# Nanobody design against a Pedobacter DUF551 domain-containing protein

Target sequence: MEIKLDQNSLPADQQHIRFQIVVQELYGIWHEGVYIADEDIFKVNNEVWYDLWSEIVRWEPVNQEIGPH

Starting nanobody: QVQLQESGGGLVQAGGSLRLSCAASGSISNFKAMGWYRQAPGKEREFVAGIKITGRTYYADSVKGRFTISRDNAKNTVYLQMNSLKPEDTAVYYCAVFLKRISSSDFYNPGAVDYWGQGTQVTVSS

Numbering runs sequentially along each chain, not by an antibody scheme. Structures and outcomes alike come from a prediction model, with nothing measured in an assay.

The target site combines helical residues A37, D38, E39, L52 and W53, strand residues D13, Y35, D40, I41, W49 and D51, and loop residues Q7 and L10. It is strongly acidic, with hydrophobic side chains alongside the charges. The starting nanobody, our first lead, meets the acids with K52, R56, Y58 and S104, while its R101 lies across target E39, D40, I41, W49 and D51. Binder K32, I53 and T54 rest against target W53.

## The acidic stretch from target D38 to D40

The mutant I102→L + S103→R scores far below the current lead. Both original CDR3 residues only graze target D38 and E39, with I102 also near D40. The mutant has no reliable pose, and such light contacts do not explain so large a drop.

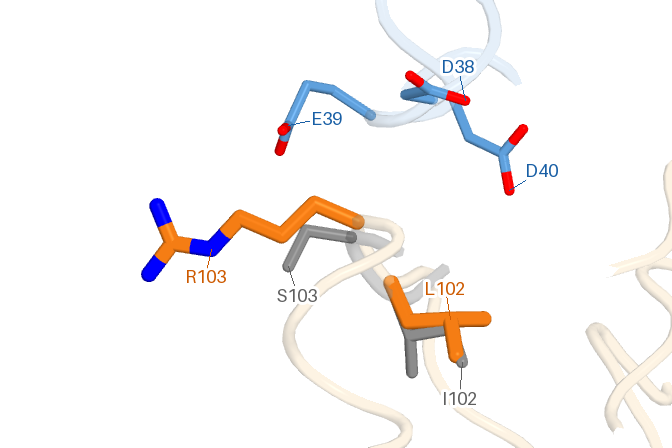
I102→L + S103→R overlaid on the lead's pose near target D38, E39 and D40, with old side chains gray, new ones orange and target residues blue. The close-ups each come from a single predicted structure, whose polar contacts are dashed; the text goes by what most predictions agree on, which may be fewer bonds.

With K52→R + Y58→N in CDR2, predicted affinity decreases sharply. In the lead, K52 hydrogen-bonds to the backbone of target A37 and D38 and forms a salt bridge with D40, while Y58 hydrogen-bonds to D38. The model cannot place the mutant with confidence. Arginine keeps the charge, but its broader tip may not fit where lysine's compact amine does.

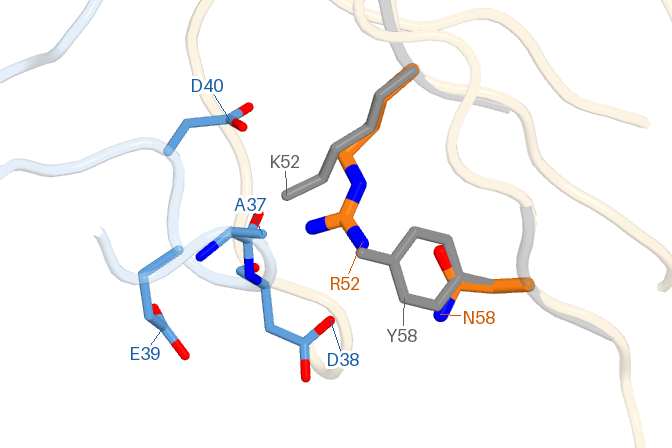
K52→R + Y58→N overlaid on the lead's pose beside target A37, D38, E39 and D40.

## CDR3 and the surface around target D51

K52→S + R101→P scores far below the current lead, with no dependable pose. Besides its packing, R101 hydrogen-bonds to the target's E39 backbone and pairs with D51. Serine and proline are short and neutral, so neither can replace the salt bridges to D40 and D51.

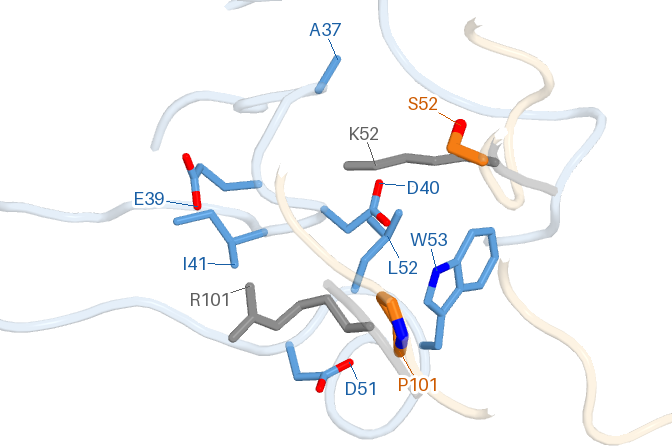
K52→S + R101→P overlaid on the lead's pose, with target residues including D40 and D51.

Predicted affinity decreases steeply for I53→F + R101→W, and the placement becomes uncertain. Binder I53 in CDR2 packs against target Q7 and W53, where phenylalanine would add bulk. Tryptophan at 101 could in principle cover target I41 and W49, but it offers D51 no countercharge.

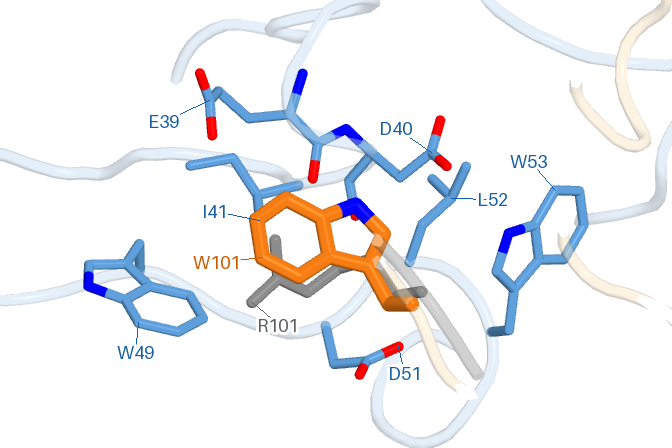
R101→W overlaid on the lead's pose, facing target I41, W49 and D51.

R101→Y + S104→K also scores far below the current lead. Binder S104 sits against target D38, joined backbone to backbone. The mutant yields no trustworthy pose, so shifting the positive charge from 101 to 104 apparently does not substitute for the original arrangement.

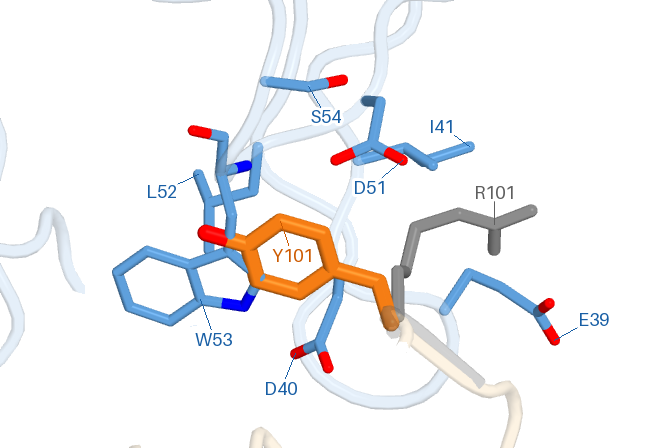
R101→Y overlaid on the lead's pose near target E39, D40, I41 and D51.

For T54→S + R101→A, predicted affinity decreases greatly and no clear pose emerges. Serine removes a methyl group from the CDR2 threonine touching target L10 and W53, and alanine removes most of the arginine. R101 is the likely common cause in these mutants, though it never changes alone.

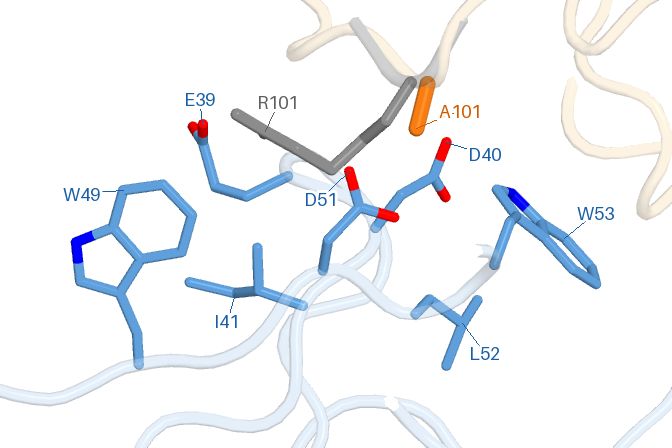
R101→A overlaid on the lead's pose, with target E39, D40, I41, W49 and D51.

## The surface around target Q7 and W53

I53→R + G55→N scores above the current lead and replaces it. Where isoleucine packed against both target Q7 and W53, arginine packs against W53, an aromatic ring that can suit both its aliphatic stem and its charged tip. N55 brushes Q7, whereas glycine had no lasting contact. Framework R71 gains a hydrogen bond to Q7, and binder K52 loses its bond to the A37 backbone. Either mutation could account for the gain.

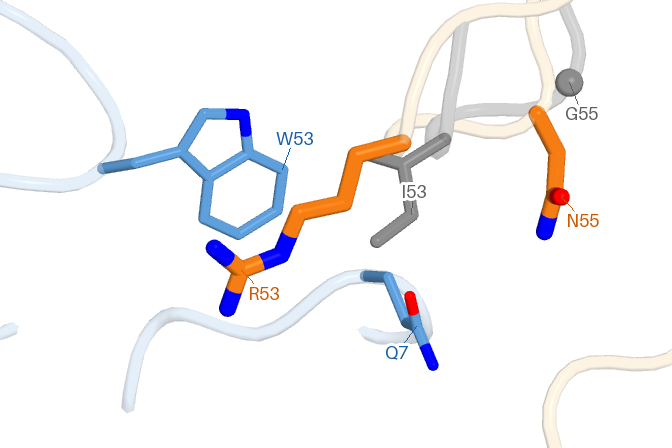
I53→R + G55→N beside target Q7 and W53.

With K32→R + Y58→N, predicted affinity increases, and both mutations carry forward. In CDR1, R32 keeps lysine's packing against target W53 and adds a salt bridge to D51, plausibly through its longer reach. N58 gives up tyrosine's hydrogen bond to D38.

Elsewhere, binder K52 regains the A37 bond but packs less against D40, framework N73 bonds to Q7, and R101 picks up packing against E39. Binder R56 loses its salt bridges to D13 and D38. Because Y58→N is tolerated here, K52→R becomes the likelier cause of the earlier drop, although the backgrounds differ.

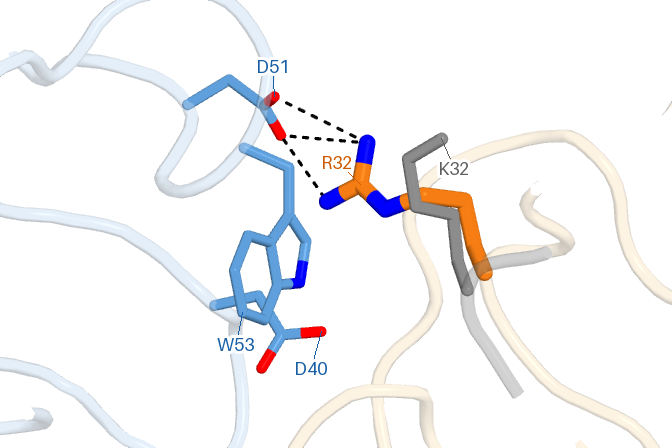
K32→R among target D40, D51 and W53.

## CDR1, CDR3 and the target's carboxylates

M34→V + S103→R scores above the current lead and takes its place. CDR1 position 34 makes no persistent target contact with either residue. R103 packs against target E39, which serine only grazed, and its charge should suit the acidic surroundings, though no salt bridge appears. The earlier drop with S103→R may therefore reflect I102→L or the different background.

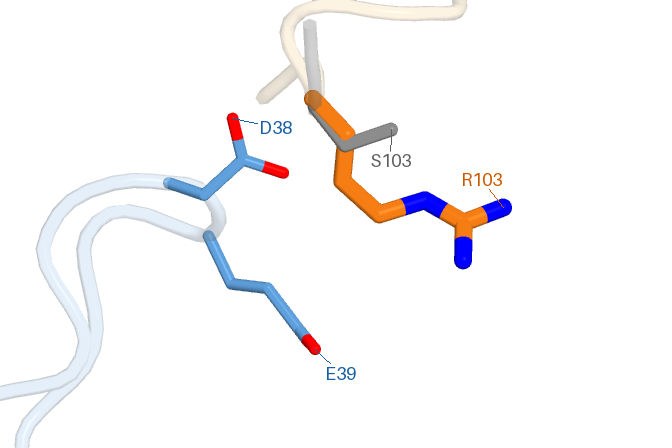
S103→R next to target D38 and E39.

Predicted affinity decreases sharply with R32→Y + R103→D, and the model finds no convincing pose. Tyrosine cannot supply R32's salt bridge to target D51, and aspartate would put a negative charge beside E39, where repulsion is likely.

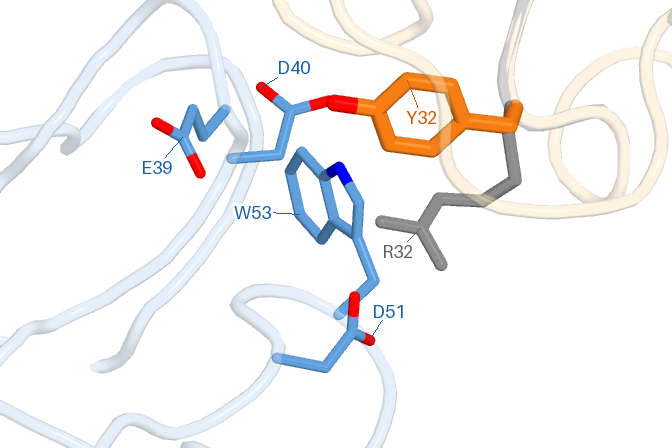
R32→Y overlaid on the lead's pose near target E39, D40, D51 and W53.

## Contacts across the three loops

R32→S + K52→F scores far below the current lead, again without a reliable placement. The mutations remove the charges that pair with target D51 and D40. Phenylalanine also lacks the amine with which lysine can hydrogen-bond to the A37 and D38 backbone.

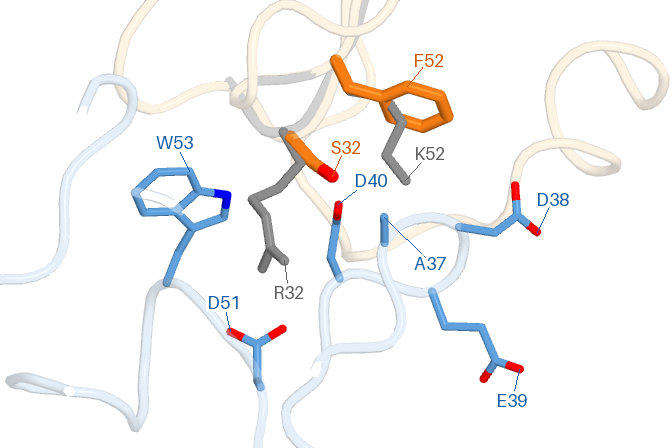
R32→S + K52→F overlaid on the lead's pose, with target A37, D38, D40, D51 and W53.

For T54→I + R56→Y, predicted affinity decreases by a wide margin and the pose is unresolved. In the lead, T54 packs against target L10 and W53, and R56 against A37. Threonine's particular size and polarity may matter, as may R56's charge, but these packing contacts do not settle the cause.

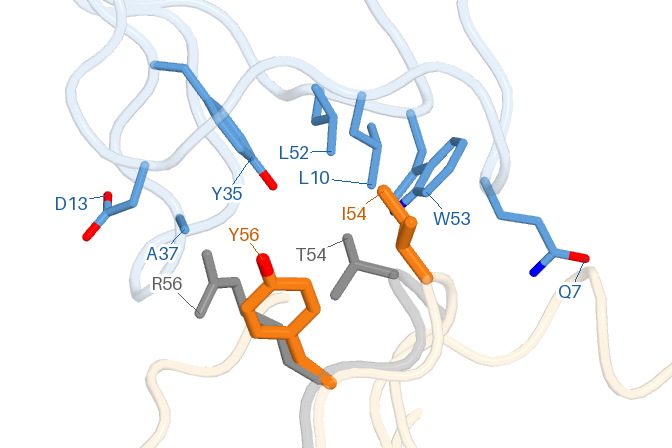
T54→I + R56→Y overlaid on the lead's pose near target L10, D13, A37 and W53.

R53→G + R103→G scores far below the current lead. Binder R53 had packed against target W53 and bonded to Q7 through its backbone, but G53 only skims both. G103 likewise just brushes D38 and E39. Binder N73 loses its Q7 bond, and R101 loses its D51 salt bridge and E39 packing. R56 recovers its salt bridges to D13 and D38, and K52 its D40 packing, evidently without compensating.

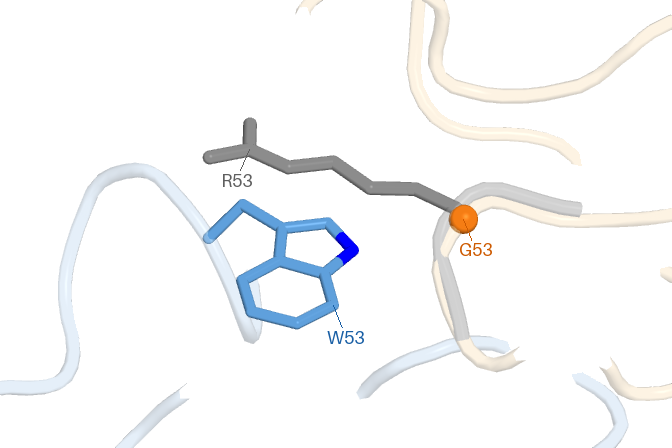
R53→G beside target W53.

With I102→H + R103→H, predicted affinity decreases greatly. H102 remains peripheral, and H103 still packs against target E39 but is probably mostly uncharged. Binder R101 shifts its packing from E39, D40 and I41 to D51, while S104 gains bonds to the D38 backbone. The lost charge and the disturbed R101 are both plausible causes.

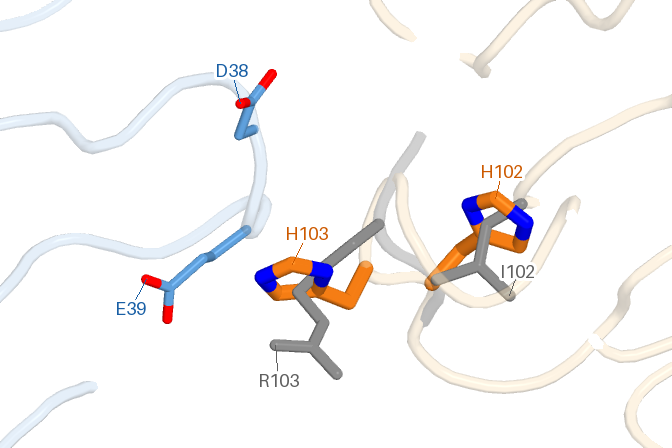
I102→H + R103→H near target D38 and E39.

R53→M + R101→N scores far below the current lead and has no dependable pose. Methionine offers target W53 a long side chain without a charge. Asparagine can hydrogen-bond, but it is neutral and probably too short to span R101's contacts from E39 to D51.

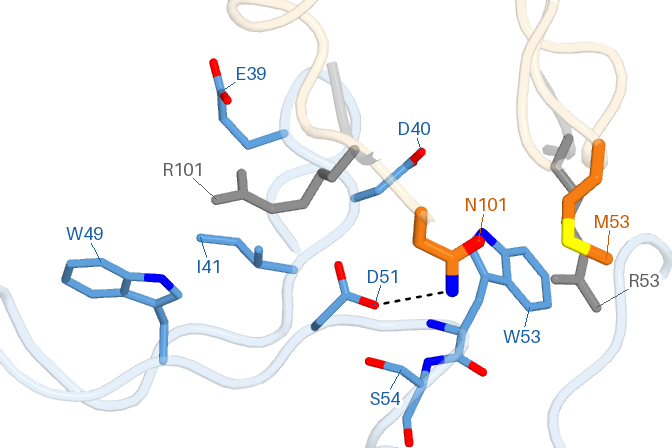
R53→M + R101→N overlaid on the lead's pose, with target E39, I41, W49, D51 and W53.

Predicted affinity decreases steeply for R32→H + R53→L, whose placement is uncertain. Both arginines flanking target W53 are gone, along with R32's salt bridge to D51. Aromatic and aliphatic packing alone appears insufficient here.

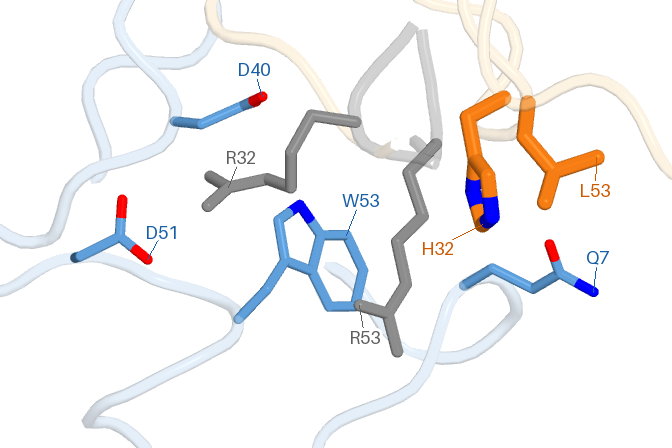
R32→H + R53→L overlaid on the lead's pose among target Q7, D40, D51 and W53.

## The interface as a whole

The best design carries K32→R + M34→V + I53→R + G55→N + Y58→N + S103→R. It scores far above the starting nanobody, and its predicted interface is moderately confident.

Final nanobody: QVQLQESGGGLVQAGGSLRLSCAASGSISNFRAVGWYRQAPGKEREFVAGIKRTNRTNYADSVKGRFTISRDNAKNTVYLQMNSLKPEDTAVYYCAVFLKRIRSSDFYNPGAVDYWGQGTQVTVSS

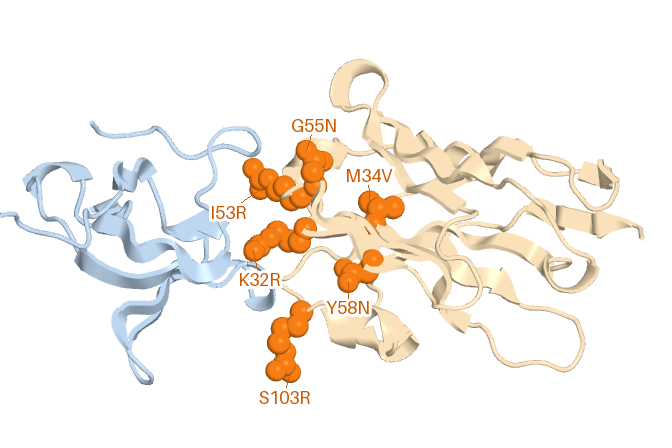
The final complex, with the target pale blue, the binder pale orange and side chains that differ from the start as orange spheres.

The predictions favor long, positively charged side chains that both pack against this target and complement its acids. Binder R101 spans target E39, D40, I41 and W49 and pairs with D51. Binder K52 pairs with D40 and bonds to the A37 and D38 backbone, where even arginine appears a poor substitute. Arginines at binder 32 and 53 meet target W53, with R32 also reaching D51, and arginine at 103 covers E39.

Small polar residues complete the interface, with binder T54 against target L10 and W53, S104 at D38, and N73 at Q7. The Y58 hydrogen bond and R56 salt bridges appear dispensable, although R56 still packs against A37.

The predictions argue against replacing the key lysine and arginines with short, neutral or aromatic residues, putting an acid near target E39, or altering binder I102 or T54. Every mutant changes two positions, so each single-residue preference remains an inference.